Mutations in a nanobody against a Sphingobacterium helix-turn-helix protein

The target, a helix-turn-helix protein from Sphingobacterium: MEENQSCRCLGQPSESKGCQHHCWFVFLESLKKEILDCKTEIKDLICRKIPDPPVVLVNSKEVCEYAAIAPKTLYRCEKKNMISYHSRTSKGKLYRYEDMVKLKKIYHNLPD

The starting nanobody, numbered sequentially rather than by an antibody scheme: EVQLVESGGGLVQAGGSLRLSCVASGINIERNLMAWYRQPPGNERDWVATITMFRIQYADSVKGRFTVSRDNAKNTLYLQMNSLEPEDTATYYCWDYYNNIWGQGTLVTVSS

Co-folded model of the target and the binder:
């Protein structure tokens, strides 16, 4: 995003003699950003070759059944940030299946 | 260690049927999220079906033709494929969401 357009030190602007150290810093920061952006793009390309799993959502009753907890216990777990819902519909809260599995392990102190 | 082994693939004519098996070890498939994926030649892996403790979901392209089931005593996941079409030609994989483990795959070829 930040182009070297506002400072021409990369092209060595002769009119700003005191700019030379500042332009070197701007160049280094621009280079760091380009390297980070390239790393991110490579990471994204690699991730795109591995298909994302479909999102599997479960409702509050299913969470309680799976984790063997009462509805008020699920409420308390939410307040303690032990689980957060993924989305809310007119029929209630929906949770990710993976978060439900983690909740059962955490609540019952089960090994990983 | 968790291990998934698919079998049952082969050559079949259009309109035919095959049943694939995925034998799991090191996990209990009953309470886990398991899935079938397929990778057509030269393409990325596509989601086929997901089975959880509570429900089974199918991709629209296979709905009504493919059926997922499991045998908890044998810790085995099945994919019954009916009314096969040439477009179903792919390597089929089972997938364990919890451990992010894939089987080696089994090739299904559907000829005209």
């Amino acid at each position: 995003m930040e182009e070297n357009q506002s400072c021409r030190c990369l092209g060595q602007p002769s009119e700003s003699k005191g700019c030379q150290h500042h332009c070197w810093f701007v160049f280094l920061e621009s280079l760091k950003k380009e390297i980070l952006d390239c790393k991110t793009e490579i990471k994204d390309l690699i991730c795109r070759k591995i298909p994302d799993p479909p999102v599997v959502l479960v409702n509050s009753k299913e969470v309680c059944e799976y984790a063997a907890i009462a509805p008020k216990t699920l409420y308390r777990c939410e307040k303690k940030n032990m689980i957060s819902y993924h989305s809310r519909t007119s029929k209630g809260k929906l949770y990710r299946y993976e978060d439900m599995v983690k909740l059962k392990k955490i609540y019952h102190n089960l090994p990983d | 260690e968790v291990q998934l082994v698919e079998s049952g693939g082969g050559l079949v004519q259009a309109g035919g049927s095959l049943r694939l098996s995925c034998v799991a070890s090191g996990i209990n498939i009953e309470r886990n999220l398991m899935a079938w994926y397929r990778q057509p030649p030269g393409n990325e892996r596509d989601w086929v079906a997901t089975i959880t403790m509570f429900r089974i979901q199918y991709a629209d392209s296979v709905k009504g033709r493919f059926t997922v089931s499991r045998d908890n005593a044998k810790n085995t996941l099945y994919l019954q494929m009916n009314s096969l079409e040439p477009e179903d030609t792919a390597t089929y994989y089972c997938w364990d969401y919890y451990n992010n483990i894939w089987g080696q795959g089994t090739l299904v070829t559907v000829s005209s």

All structures and changes in binding described here were predicted by computation, not measured.

Variant 1. Met53Ile altered a CDR2 residue of the binder that lay against the target's Tyr66. The predicted affinity came out behind that of the starting design, which remained the current lead. No reliable pose emerged, so the cause was unclear, though a shorter, branched side chain may have reached the target less easily than flexible methionine.

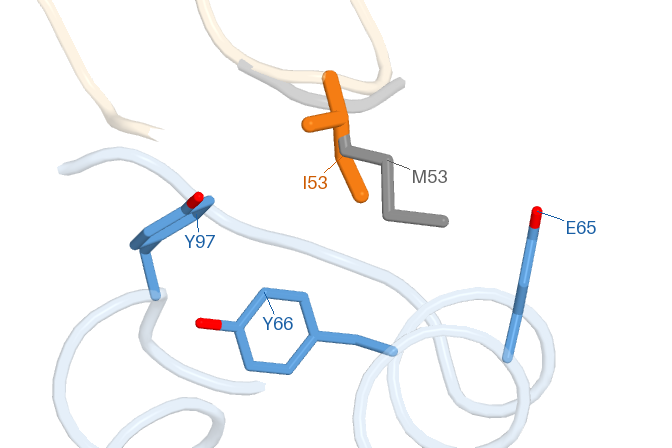
Met53Ile near target Glu65, Tyr66 and Tyr97, with the old side chain in gray, the new one in orange and target residues in blue. In every panel, a dashed line is a polar contact in that particular model; the text goes by what most predictions agree on, which may be fewer bonds.

Variant 2. Tyr98Asn replaced a CDR3 tyrosine that touched the target's Val101 and Lys105 and hydrogen-bonded to the lysine. Modeling suggested that the binder gained affinity, and this variant became the current lead. Asn98 hydrogen-bonded to target Tyr66 and Tyr97 instead, and the backbone of binder Leu33 also bonded to that Tyr97. The small amide probably let the binder settle more closely around these tyrosines.

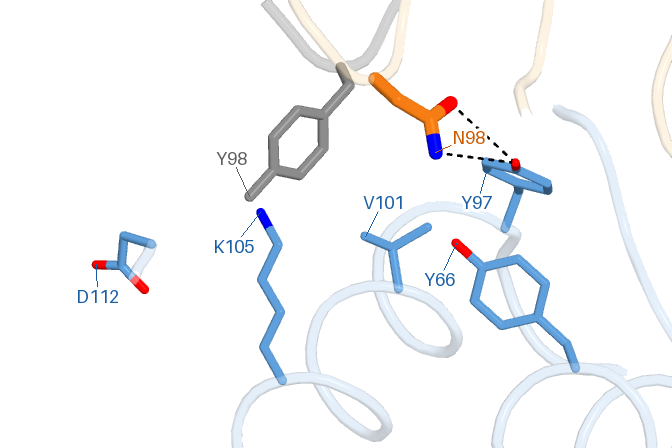
Tyr98Asn with target Tyr66, Tyr97, Val101 and Lys105.

Variant 3. Ile56Thr changed a CDR2 residue that had no lasting contact with the target. Judged against the current lead, it conferred essentially no change in predicted binding and was not kept. Threonine made no steady contact either, which probably explained the indifference.

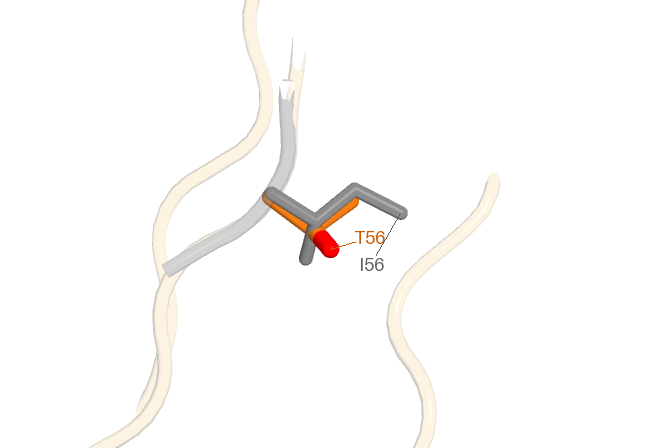
Ile56Thr, with no target residue near enough to be drawn.

Variant 4. Leu33Ile altered a CDR1 residue that rested on the target's Val56 and Tyr97 and bonded to the latter through its backbone. The mutation was predicted to be strongly affinity-reducing and was dropped. The complex could not be modeled with confidence. Since the two side chains are isomers, shape was the likely issue: isoleucine branches next to the backbone, where there may have been little room.

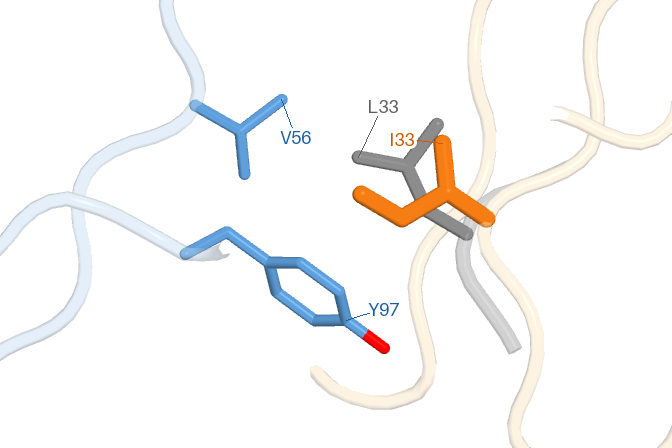
Leu33Ile with target Val56 and Tyr97.

Variant 5. Asn32Met/Tyr97Phe combined changes in CDR1 and CDR3. The binder's Asn32 only grazed the target's Tyr97, while the binder's own Tyr97 packed against it. The computed affinity fell far behind that of the current lead, which stood. Met32 remained marginal, Phe97 lay against target Glu98 instead, and binder Asn98 lost its hydrogen bond to target Tyr97. That loss may have mattered, but neither mutation could be blamed individually.

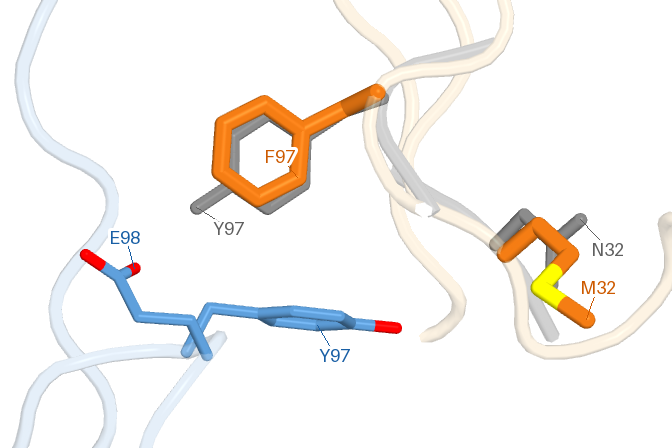
Asn32Met/Tyr97Phe with target Tyr97 and Glu98.

Variant 6. Leu33Ile/Phe54Gln changed the leucine on target Val56 and Tyr97 together with a CDR2 phenylalanine that contacted target Val58, Glu62 and Met100. Modeling suggested a large loss of affinity, and the pair was discarded. No trustworthy pose was found. Leu33Ile alone had already caused a large predicted loss, so little could be learned about the glutamine.

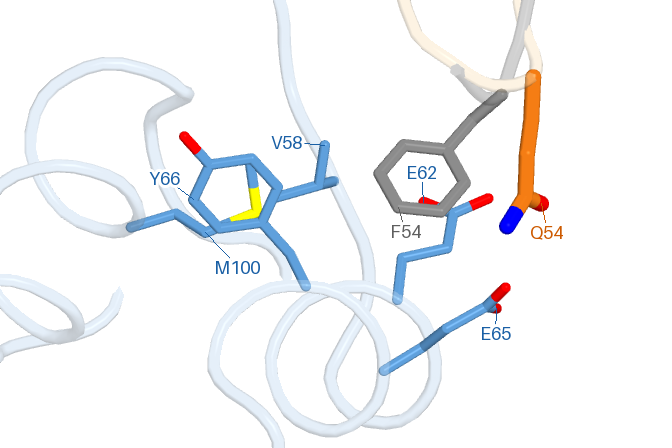
Phe54Gln, with the variant overlaid on the earlier design's pose, near target Val58, Glu62, Glu65, Tyr66 and Met100.

Variant 7. Phe54His put a smaller, polar ring in place of the one touching target Val58, Glu62 and Met100. It conferred diminished predicted binding, leaving the current lead unchanged. His54 hydrogen-bonded to target Glu62 and Glu65 but no longer reached Val58 or Met100, and binder Met53 lost contact with target Tyr66. The new polar bonds apparently did not make up for the lost hydrophobic packing.

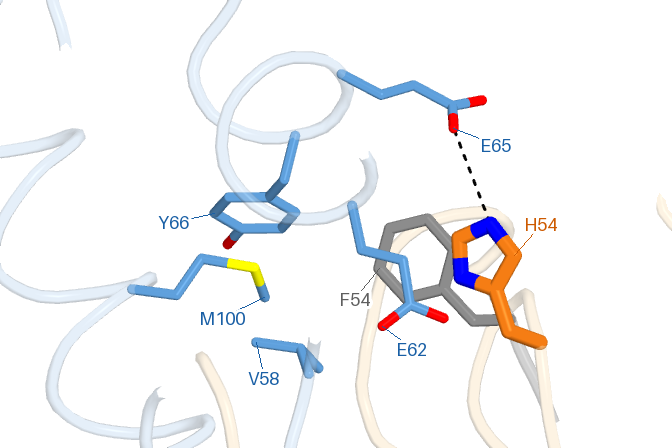
Phe54His with target Val58, Glu62, Glu65, Tyr66 and Met100.

Variant 8. Phe54Trp placed a larger ring at the same site on target Val58, Glu62 and Met100. The prediction marked it as affinity-enhancing, and it joined Tyr98Asn in the current lead. Trp54 kept all three contacts, extended to target Tyr66 and hydrogen-bonded to Glu65. The indole probably suited this partly greasy, partly acidic patch because it supplied a hydrogen-bond donor without sacrificing nonpolar surface.

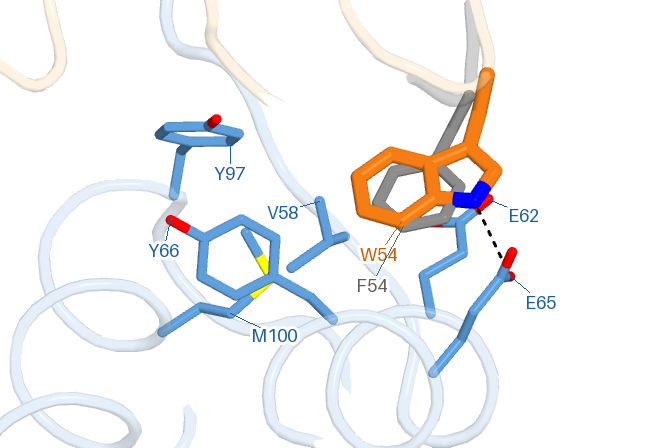
Phe54Trp with target Val58, Glu62, Glu65, Tyr66 and Met100.

Variant 9. Asn98Asp put a negative charge on the residue that hydrogen-bonded to target Tyr66 and Tyr97. Its predicted affinity came out about even with the current lead's, and Asn98 stayed. Aspartate preserved both bonds, while binder Arg31 gained one to the backbone of target Glu65. Size and the ability to accept hydrogen bonds seemed to matter more than charge at position 98.

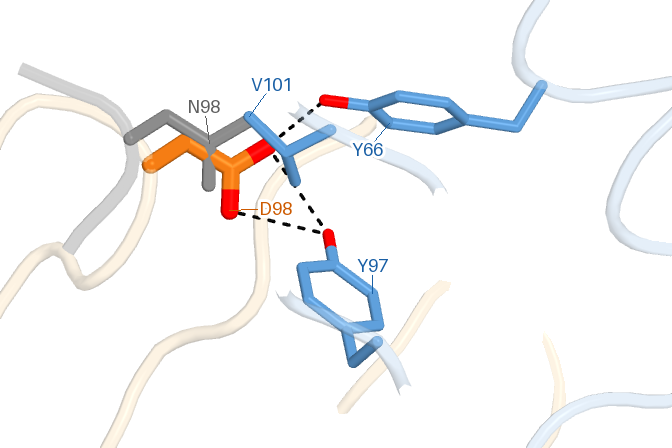
Asn98Asp with target Tyr66, Tyr97 and Val101.

Variant 10. Leu33Val/Trp95Tyr shrank both the leucine on target Val56 and Tyr97 and a CDR3 tryptophan on target Pro53. In the model, the binder lost much of its affinity, and neither mutation was kept. Val33 still touched both partners but lacked the backbone hydrogen bond. Tyr95 made no steady contact, binder Tyr97 took over the contact with Pro53, and binder Asn98 lost its bond to target Tyr66. Valine branches as isoleucine does and may have shared its problem, although Trp95Tyr could also have contributed.

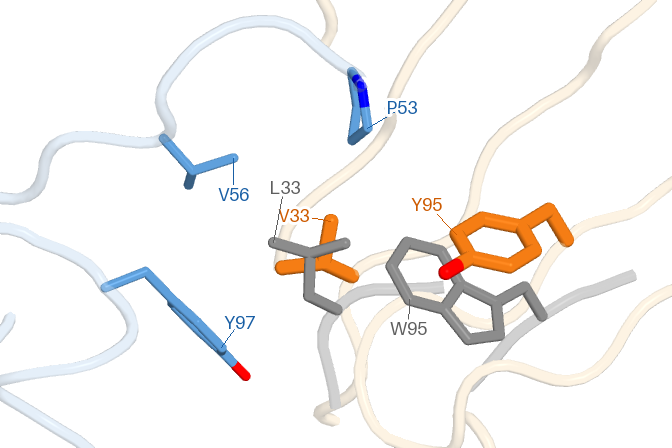
Leu33Val/Trp95Tyr with target Pro53, Val56 and Tyr97.

Variant 11. Met53Asp replaced the methionine, which by now rested against target Glu65. Relative to the current lead, it conferred weaker predicted binding and was set aside. Asp53 had no persistent partner, and binder Arg31 lost its hydrogen bond to the backbone of target Tyr66. Like isoleucine, aspartate may have been too short, and its charge was probably unwelcome beside a glutamate.

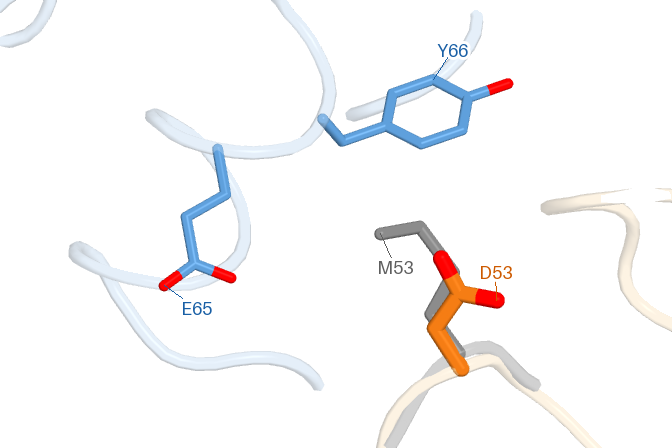
Met53Asp with target Glu65 and Tyr66.

Variant 12. Arg31Glu reversed the charge of a CDR1 residue close to the target's Lys104. The arginine packed against target Tyr66, hydrogen-bonded to that residue's backbone and used its own backbone to bond to target Tyr97. The mutation was computed to be roughly affinity-neutral and was not adopted. Glu31 formed a salt bridge with Lys104 and gave up the bond to Tyr66, keeping the other contacts. The gain and loss plausibly cancelled.

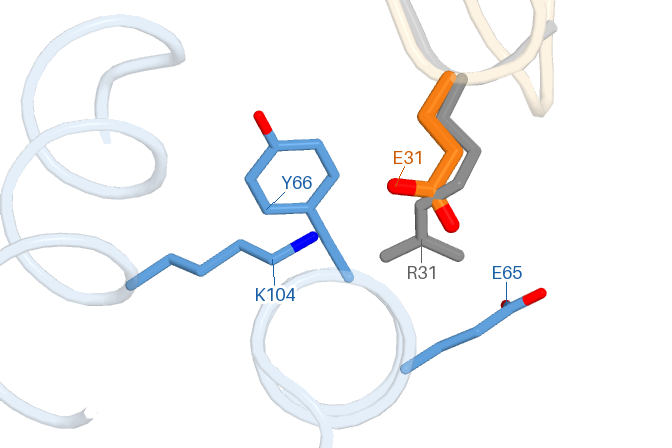
Arg31Glu with target Glu65, Tyr66 and Lys104.

Variant 13. Leu33Ile/Asn98Tyr altered the leucine on target Val56 and Tyr97 and restored the original tyrosine in place of the asparagine bonded to target Tyr66 and Tyr97. The predicted affinity trailed far behind, and the current lead was retained. The model gave no dependable pose to inspect. Each residue had been the less favorable choice in an earlier comparison, so both may have contributed.

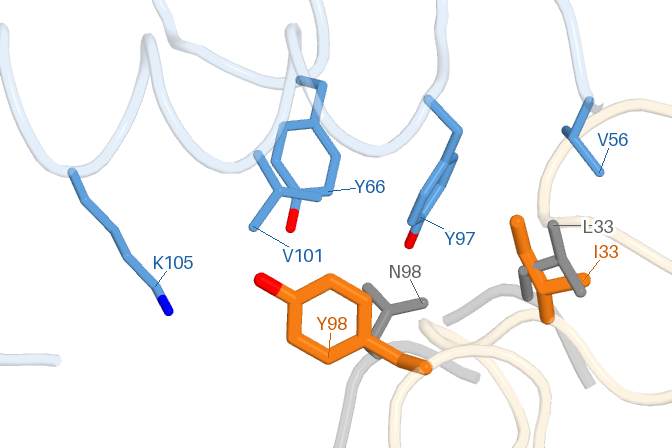
Leu33Ile/Asn98Tyr with target Val56, Tyr66, Tyr97, Val101 and Lys105.

Variant 14. Trp54Lys exchanged the ring that spanned target Val58, Glu62, Tyr66 and Met100, and bonded to Glu65, for a positively charged chain. Modeling suggested a steep drop in affinity, so Trp54 stayed. Lys54 touched only Glu62 and formed no salt bridge. Despite its two glutamates, this patch appeared to reward broad hydrophobic coverage more than complementary charge.

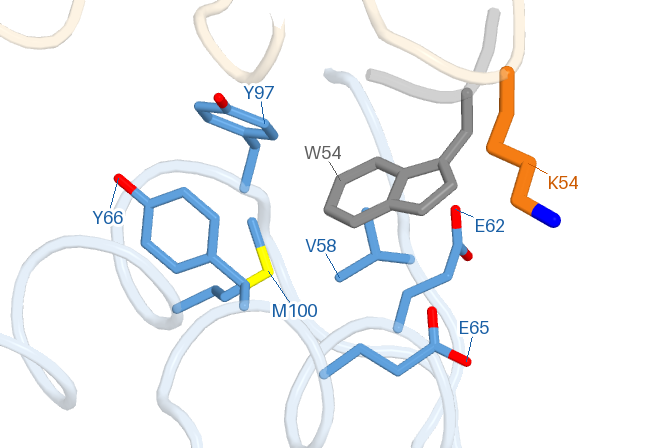
Trp54Lys with target Val58, Glu62, Glu65, Tyr66 and Met100.

Variant 15. Gln57Met/Tyr97Gln changed a CDR2 glutamine that just brushed target Val56 and the CDR3 tyrosine that lay against target Tyr97. Together they conferred improved predicted binding, and both entered the current lead. Met57 packed against target Pro54, Gln97 only skimmed target Tyr97 and Glu98, and binder Tyr37 lost a hydrogen bond to the backbone of target Pro51. The new nonpolar contact with the proline was a plausible source of the gain, but neither mutation was tested alone.

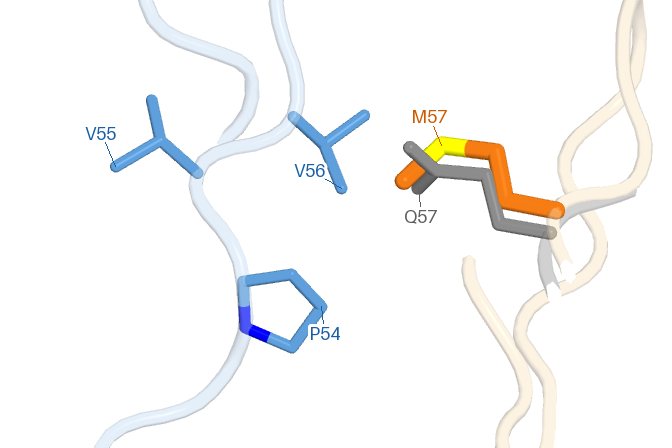
Gln57Met with target Pro54, Val55 and Val56.

Variant 16. Arg55Trp/Gln97Lys replaced a CDR2 arginine, which formed a salt bridge with target Glu62 and a hydrogen bond to the backbone of target Leu57, along with the glutamine skimming target Tyr97 and Glu98. The pair was predicted to be sharply affinity-reducing and was not carried forward. Trp55 touched target Val56 and hydrogen-bonded to Glu62, while binder Lys97 and Met53 packed against target Tyr97 and Tyr66, respectively. These contacts probably could not replace the arginine's two polar links, although the lysine's share was unknown.

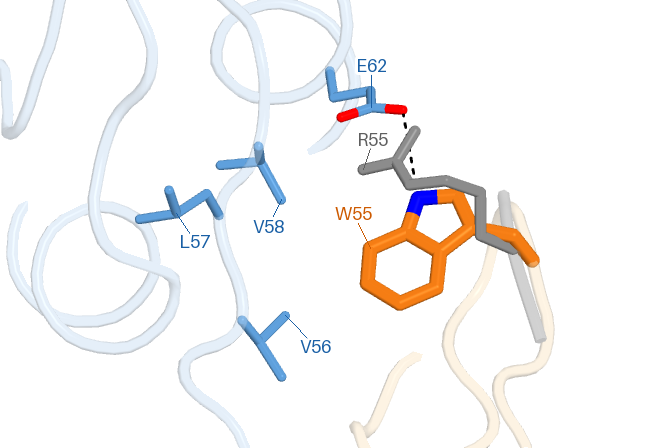
Arg55Trp with target Val56, Leu57, Val58 and Glu62.

The best design overall was variant 15, carrying Phe54Trp/Gln57Met/Tyr97Gln/Tyr98Asn: EVQLVESGGGLVQAGGSLRLSCVASGINIERNLMAWYRQPPGNERDWVATITMWRIMYADSVKGRFTVSRDNAKNTLYLQMNSLEPEDTATYYCWDQNNNIWGQGTLVTVSS

Its predicted binding was far better than that of the starting nanobody, and its interface was modeled with moderate confidence.

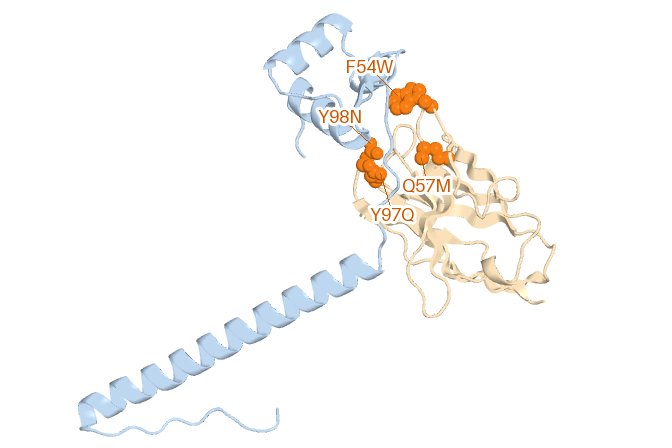
The whole final complex, with the target in pale blue, the binder in pale orange and the side chains that differ from the start as orange spheres.

For this target, the predictions favored a binder that engaged the helical residues Tyr66 and Tyr97 and covered the loop from Pro54 to Val58. Binder position 54 did best with a large aromatic side chain, tryptophan, reaching target Val58, Tyr66 and Met100 while bonding to Glu65. Position 98 called for a small polar residue, asparagine or aspartate, bridging the two target tyrosines. Leucine was preferred at 33, against target Val56 and Tyr97, and methionine at 53. Evidence from paired mutations also supported keeping Arg55 opposite target Glu62 and placing Met57 on target Pro54, accompanied by Gln97. Positions 31 and 56 each tolerated the one substitution tried.

The predictions argued against isoleucine and possibly valine at 33, isoleucine or aspartate at 53, histidine or lysine at 54, and tyrosine at 98. They also cautioned against counting on a new hydrogen bond or salt bridge when it came at the cost of an existing contact.